# Side-chain swaps in a minibinder for acyl carrier protein

A phenylalanine stands out among the aspartates and glutamates in one stretch of acyl carrier protein from Streptococcus pneumoniae serotype 4, an oily ring in negatively charged company. This protein is our target, and its prospective partner is a helical minibinder of 84 residues.

Target sequence: MAVFEKVQEIIVEELGKDASEVTLESTFDDLDADSLDLFQVISEIEDAFDIQIEAENDLKTVGDLVAYVEEQAK

Starting binder: SNLERRLEEEKRRIIEKLSKKIDKIIEKIEGLPEVKREAEEFKRRIMAQLEKQKGRLTPERVERHAKIFLMFLREKIAELLARQ

The two are predicted to dock like this:
């Protein structure tokens, strides 16, 4: 299962970005995501992977989020 | 089904209660029209997000999201007031 591809799909859908704008190195600030936007993206990911994400603001990049999800979805 | 209708009605009540609570908060911003306008715009974003989400959420999750969004609104208003 390709966690990054699913996470990317969610971010594209929720934030209205092009897939090319969403890389592992992208920060959420780069994607123009405010607190409400980020909350929604995280909520969608929690539902998609049936997990709970408890990270505060330690998740700065998409790659940080993907790594967290990969660890929790095992 | 009757259960599905009850669940949707419960979600609708939660969202209405949030909308009314937000209106009361914004009403108190008299004399600061830019702050009030910004807060009303943030309310619209909150309500749009809840409407988008509600179809896939249980009433309990809708209520949890509503409480979190209310917190985001209060933080947004505090930020706007600090910038005056």
């Amino acid at each position: 299962m390709a966690v990054f591809e699913k996470v990317q799909e969610i971010i594209v859908e929720e934030l209205g970005k092009d897939a090319s704008e969403v890389t592992l190195e992208s920060t959420f600030d780069d994607l123009d995501a405010d607190s409400l936007d980020l909350f929604q993206v995280i909520s969608e990911i929690e539902d998609a992977f049936d997990i709970q994400i408890e990270a505060e603001n330690d998740l700065k990049t998409v790659g940080d989020l993907v790594a967290y999800v990969e660890e929790q979805a095992k | 089904s009757n259960l599905e209708r009850r669940l949707e009605e419960e979600k609708r009540r939660i969202i209405e209660k949030l909308s009314k609570k937000i209106d009361k908060i914004i009403e108190k911003i008299e004399g600061l029209p830019e702050v009030k306008r910004e807060a009303e715009e943030f309310k619209r974003r909150i309500m749009a997000q809840l409407e988008k989400q509600k179809g896939r959420l249980t009433p309990e999750r809708v209520e949890r999201h509503a409480k979190i969004f209310l917190m985001f609104l209060r933080e947004k208003i505090a930020e706007l007031l600090a910038r005056q």

Every structure and binding outcome here comes from computation, and none from experiment. Each trial makes one or more swaps in the reference, the best binder so far, and is judged against it. The first reference is the starting design, which the model cannot place on the target with confidence.

## Trial 1: Arg56Val

Binder Arg56, in helix 2, has no known partner. What is the verdict on a small, branched valine here: tighter, looser or the same binding?

Prediction: Looser.

The variant has no reliable pose either, so contacts cannot explain the decline. The swap is dropped.

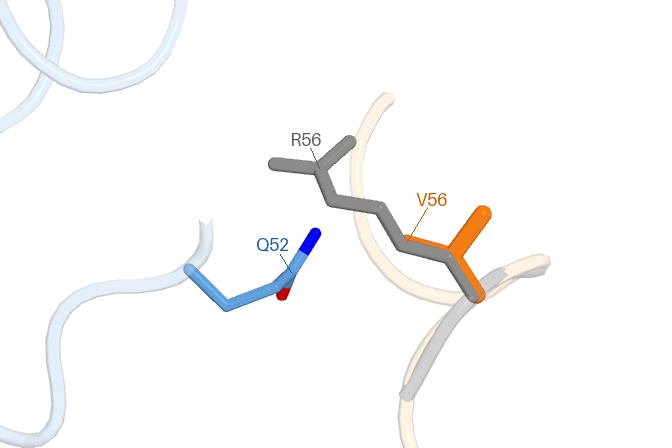
Arg56Val near target Gln52, with the old binder laid onto the new pose, the old side chain in gray, the new in orange and the target residue in blue. Dashes in these pictures mark polar contacts in a single prediction; the text goes by what most predictions agree on, which may be fewer bonds.

## Trial 2: Phe72Leu

Suppose the aromatic Phe72 in binder helix 3 were a smaller leucine. Would the design become a poorer binder?

Prediction: Yes, a poorer one.

The position stays hydrophobic, but placement remains too uncertain to show what removing the ring does. The reference stands.

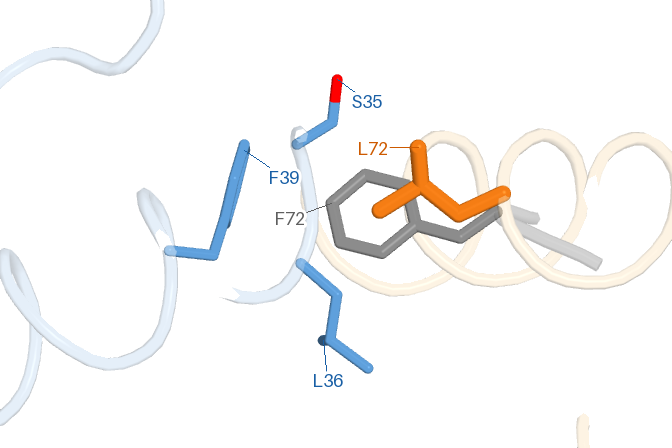
Phe72Leu with target Ser35, Leu36 and Phe39.

## Trial 3: Arg56Glu

Glutamate reverses the positive charge at binder position 56. Is binding preserved, improved or reduced?

Prediction: Reduced.

An acidic target might repel glutamate, and both this swap and the valine remove a positive charge. Without a dependable pose, that is only an inference. Arginine stays.

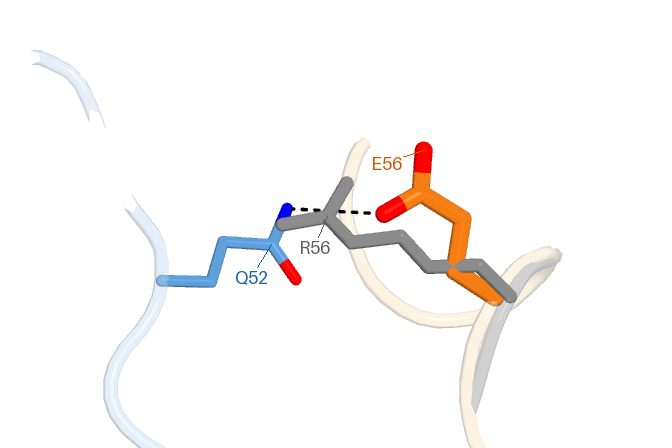
Arg56Glu near target Gln52, with the old binder laid onto the new pose.

## Trial 4: His65Arg

Arginine puts a long, positive side chain in place of His65 in binder helix 3. In the model, does this tighten or loosen the complex?

Prediction: It loosens the complex.

No clear pose emerges, and histidine is retained. Adding positive charge just anywhere seems insufficient, even against an acidic protein.

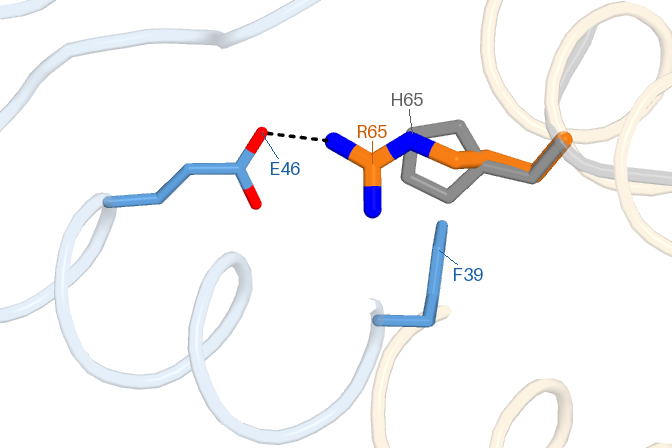
His65Arg with target Phe39 and Glu46, the old binder superimposed on the new pose.

## Trial 5: Glu40Lys/Arg56Leu/His65Asn

These swaps reverse a charge at binder position 40, make 56 hydrophobic and put a small amide at 65. Is binding tighter, looser or the same?

Prediction: Looser.

The complex is still ill defined, and the effects cannot be separated. None of the swaps is kept.

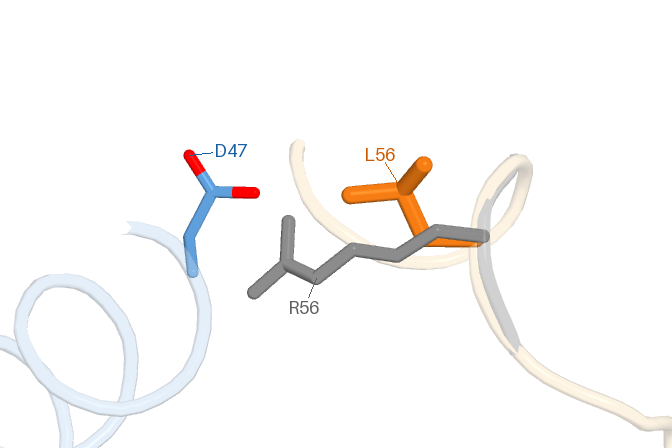
Arg56Leu near target Asp47, with the old binder laid onto the new pose.

## Trial 6: Phe42Tyr/Arg45Asn

Suppose binder helix 2 gained a hydroxyl on its Phe42 ring and traded Arg45 for a short, neutral asparagine. Would it make a poorer binder?

Prediction: Yes, a poorer one.

There are no trustworthy contacts to implicate either swap, and both are discarded.

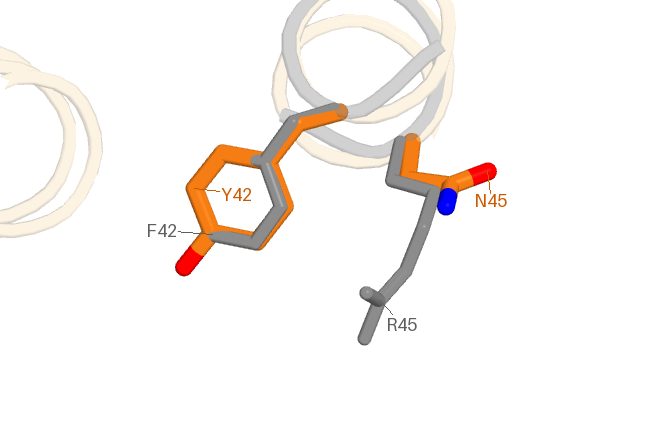
Phe42Tyr/Arg45Asn, with the old binder laid onto the new pose and no target residue close enough to draw.

## Trial 7: Lys52Asn/Arg56Asn

Neutral amides replace the positive Lys52 and Arg56 in binder helix 2. Is binding preserved, improved or reduced?

Prediction: Reduced.

Less attraction to the acidic target is a plausible cause, though no firm pose supports it. The reference is unchanged.

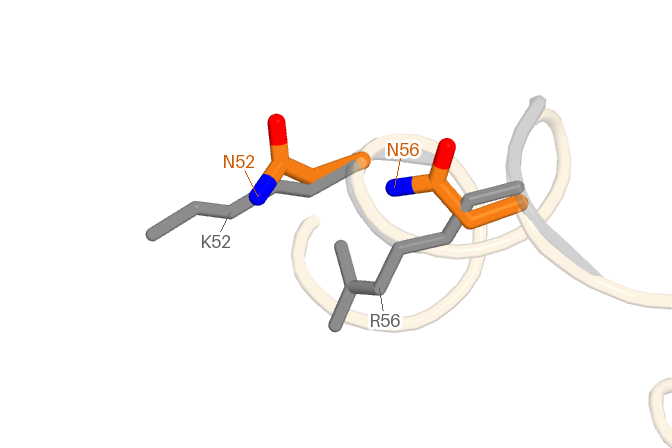
Lys52Asn/Arg56Asn, with the old binder superimposed on the new pose and no target residue within drawing range.

## Trial 8: Phe69Leu

Phe69 in binder helix 3 gives up its ring for leucine. Does the modelled complex tighten or loosen?

Prediction: It loosens.

The binder's placement is again uncertain, leaving the cause open. Phenylalanine stays.

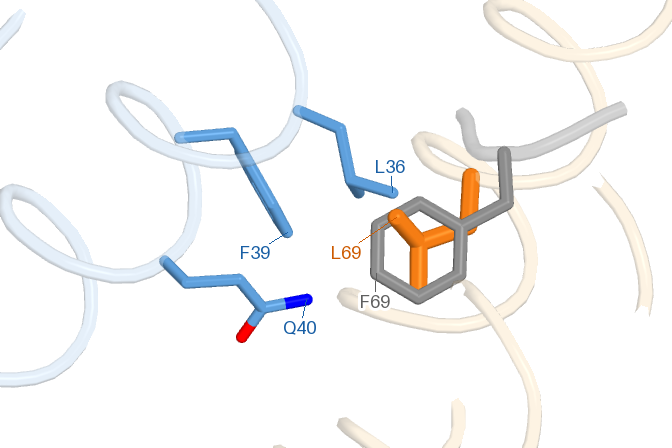
Phe69Leu with target Leu36, Phe39 and Gln40.

## Trial 9: Phe42Leu/Arg56Ala

Both swaps shrink side chains in binder helix 2, removing a ring and a charge. What is the verdict: tighter, looser or the same?

Prediction: Looser.

No credible pose appears, and the pair is dropped. Every variant so far that removes the positive charge at binder position 56 ranks lower, although several carry other swaps too.

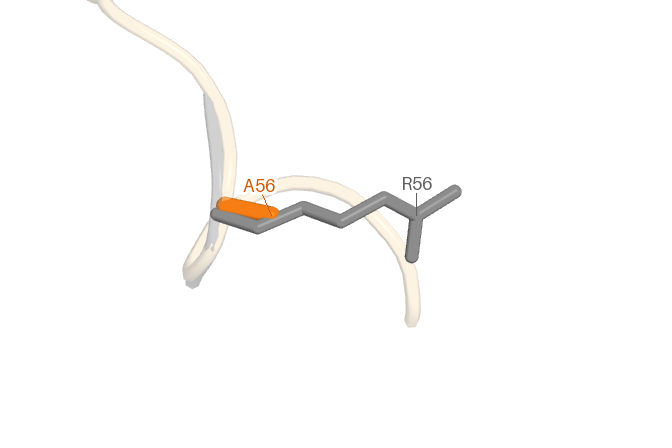
Arg56Ala, with the old binder laid onto the new pose and no target residue near enough to show.

## Trial 10: Gln49Phe/Gln53Lys

Binder Gln49 and Gln53 lie a turn apart on helix 2, with no established partners. Suppose they were phenylalanine and lysine. Would this be a poorer binder?

Prediction: No, a far better one.

A confident pose appears. Binder Phe49 rests against target Phe39, Gln40 and Ser43, while binder Lys53 hydrogen-bonds to target Ser43 and forms salt bridges with Glu44 and Asp47.

The pair seems to mirror the target helix, offering a ring to its aromatic patch and a positive charge to the acids beside it. This trial cannot divide the credit, and both swaps enter the new reference.

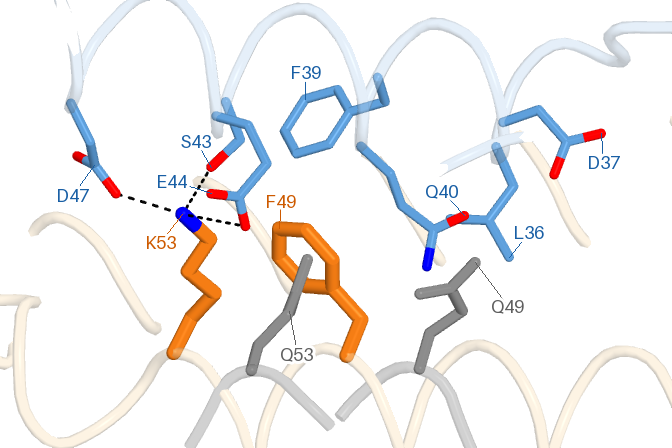
Gln49Phe/Gln53Lys with target residues including Phe39, Gln40, Ser43, Glu44 and Asp47.

## Trial 11: Phe49Asn/Arg61Glu/Arg64His

Binder Phe49 lies against target Phe39, Gln40 and Ser43. On binder helix 3, Arg61 and Arg64 only graze target Gln52 and Glu54, respectively. Is binding preserved, improved or reduced when they become asparagine, glutamate and histidine?

Prediction: Greatly reduced.

The model can no longer settle on a pose. Losing the ring and making helix 3 more negative could both contribute. All three swaps are rejected.

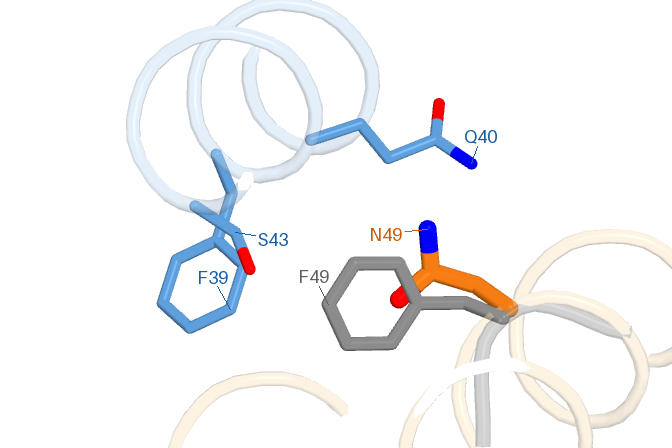
Phe49Asn with target Phe39, Gln40 and Ser43, the variant laid onto the earlier design's pose.

## Trial 12: Phe72Leu

In the current reference, binder Phe72 touches target Ser35, Leu36 and Phe39. Does leucine tighten or loosen the modelled complex?

Prediction: It tightens the complex.

Binder Leu72 touches target Ser35 and Leu36, but neither it nor binder Phe49 now reaches target Phe39. Meanwhile, binder Ile46 meets target Leu36, and binder Lys53 adds packing against target Glu44 and a hydrogen bond to the Ser43 backbone.

The smaller side chain may let helix 2 seat more closely. This same swap fares worse in the starting design, so its benefit appears to depend on the interface that comes with Gln49Phe/Gln53Lys. It joins the reference.

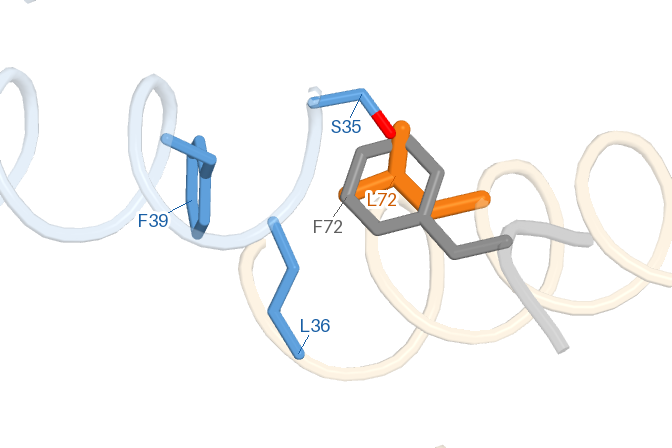
Phe72Leu beside target Ser35, Leu36 and Phe39.

## Trial 13: Lys53Arg

Binder Lys53 hydrogen-bonds to the side chain and backbone of target Ser43, leans on Glu44, and pairs with the charges of Glu44 and Asp47. With arginine, also positive, is binding tighter, looser or the same?

Prediction: Much looser.

Arginine keeps the salt bridges and backbone bond and presses against target Ser43, but loses the hydrogen bond to its side chain. Binder Phe49 regains target Phe39, yet binder His65 loses its hydrogen bond to target Ser43, and binder Arg64 its salt bridge to target Glu46.

Arginine's broad tip probably fits less well than lysine's compact amine, with effects that reach helix 3. Lysine stays.

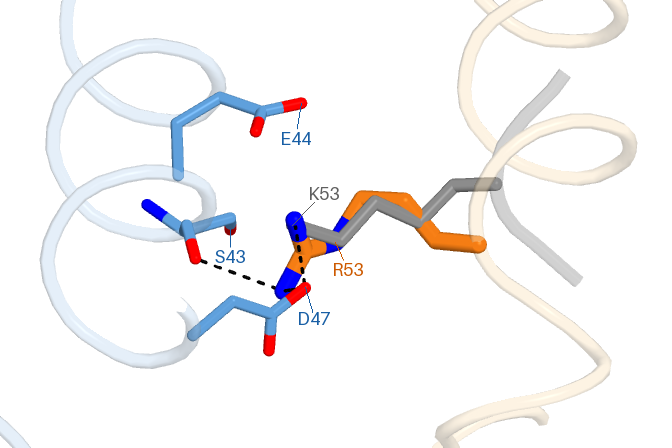
Lys53Arg with target Ser43, Glu44 and Asp47.

## Trial 14: Met71Arg

Met71 in binder helix 3 makes no lasting contact with the target. Suppose it were arginine. Would the binder be poorer?

Prediction: No, better.

Binder Arg71 forms a salt bridge with target Glu56, and binder Arg64 gains one with target Glu54. A long, positive side chain here likely draws on acids that methionine cannot pair with. The swap is carried forward.

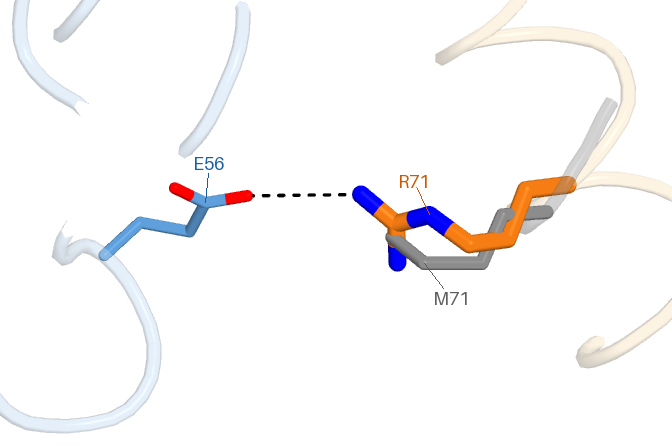
Met71Arg with target Glu56.

## Trial 15: Arg12Gln

Arg12 in binder helix 1 has no consistent target partner. Is binding preserved, improved or reduced with a neutral glutamine?

Prediction: Preserved.

Glutamine finds no partner either, suggesting that this charge matters little. The bridge from binder Arg64 to target Glu54 disappears without evident cost. The reference keeps Arg12.

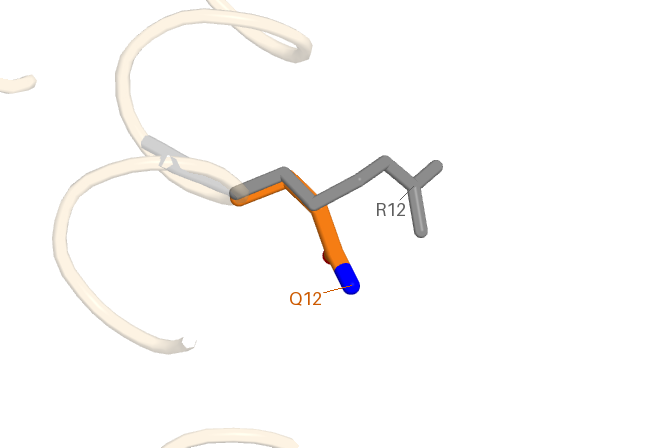
Arg12Gln, with no target residue close enough to draw.

## Trial 16: Lys52Arg/Arg56Lys/Phe69Leu

Binder Lys52 pairs with target Glu14, and binder Arg56 with target Glu44 and Asp47. Binder Phe69 sits against target Leu36 and Phe39. Does exchanging the lysine and arginine, with leucine at 69, tighten or loosen the modelled complex?

Prediction: It tightens the complex.

Binder Arg52 bridges target Glu14 and Glu44, binder Lys56 keeps target Glu44, and binder Leu69 keeps target Phe39. The binder's Phe49 and Leu72 also close onto that ring, and its Lys53 nestles against target Ser43. Binder Leu72 lets go of target Leu36, and binder Arg64 of target Glu54.

Closer packing around target Phe39 and rearranged salt bridges may both help. Phe69Leu alone ranks lower in the starting design, so here it could be either useful or merely tolerated. All three swaps enter the reference.

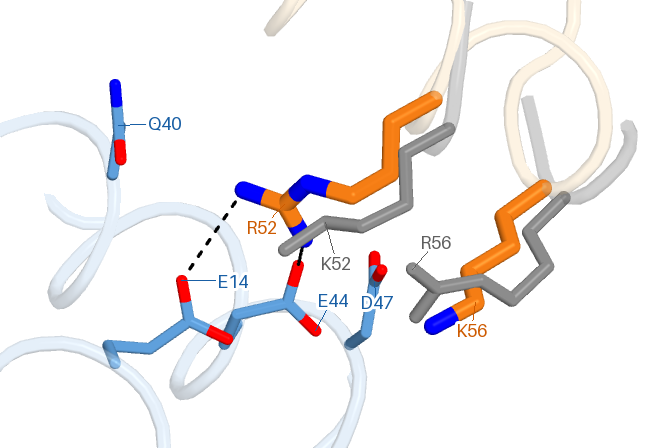
Lys52Arg/Arg56Lys with target Glu14, Gln40, Glu44 and Asp47.

## Trial 17: Phe49Gln

Binder Phe49 covers target Phe39, Gln40 and Ser43. What is the verdict on restoring the original glutamine: tighter, looser or the same?

Prediction: Much looser.

Glutamine still touches target Phe39 and Gln40 but misses Ser43. Binder Lys53 loses its packing and backbone hydrogen bond at that serine, and binder Arg52 loses its bridge to target Glu44.

This swap isolates the ring's contribution. Its broad, rigid face probably buries target surface while holding the neighboring charges in register. Phenylalanine stays.

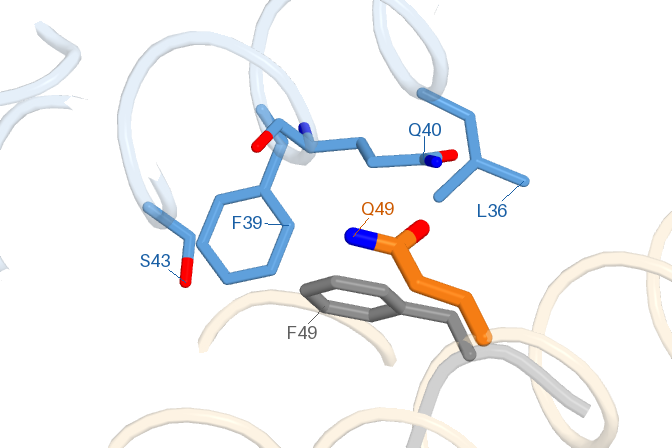
Phe49Gln with target Leu36, Phe39, Gln40 and Ser43.

## The resulting design

The best design comes from trial 16 and carries Gln49Phe/Lys52Arg/Gln53Lys/Arg56Lys/Phe69Leu/Met71Arg/Phe72Leu. It has a confidently modelled interface and is predicted to bind far better than the start.

Final binder: SNLERRLEEEKRRIIEKLSKKIDKIIEKIEGLPEVKREAEEFKRRIMAFLERKKGKLTPERVERHAKILLRLLREKIAELLARQ

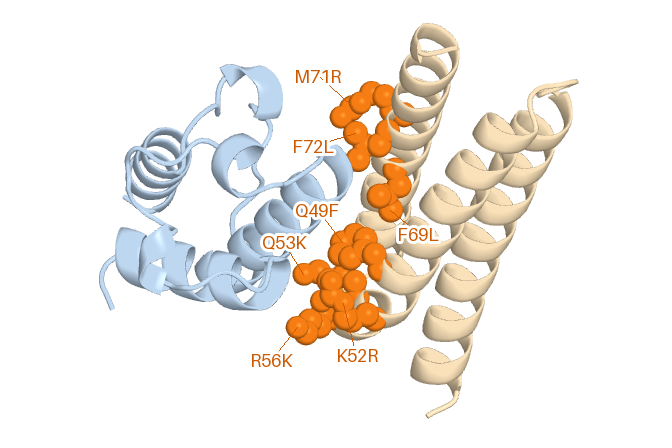
The whole final complex, with the target in pale blue, the binder in pale orange and side chains that differ from the start as orange spheres.

## What this target wants

The predictions favor a hydrophobic center anchored by binder Phe49, with Lys53 a turn away to engage target Ser43, Glu44 and Asp47. Binder His65, Ile68, Leu69 and Leu72 help surround target Phe39, while binder Phe42 and Ile46 cover target Leu36. Leucine at 72 is favored only in the design that already has a defined pose.

Around that center, they favor positive side chains within reach of particular acids. Binder Arg45 meets target Asp34 and Asp37, binder Arg52 meets target Glu14 and shares Glu44 with binder Lys56, and binder Arg61 and Arg64 meet target Asp50 and Glu46, respectively. Arginine is also favored at binder position 71, although its bridge is not among the final contacts.

The predictions argue against a polar amide at binder position 49 and, less certainly, against removing the positive charge at 56. They also disfavor arginine at 53, where the shape of the side chain appears to matter as well as its charge.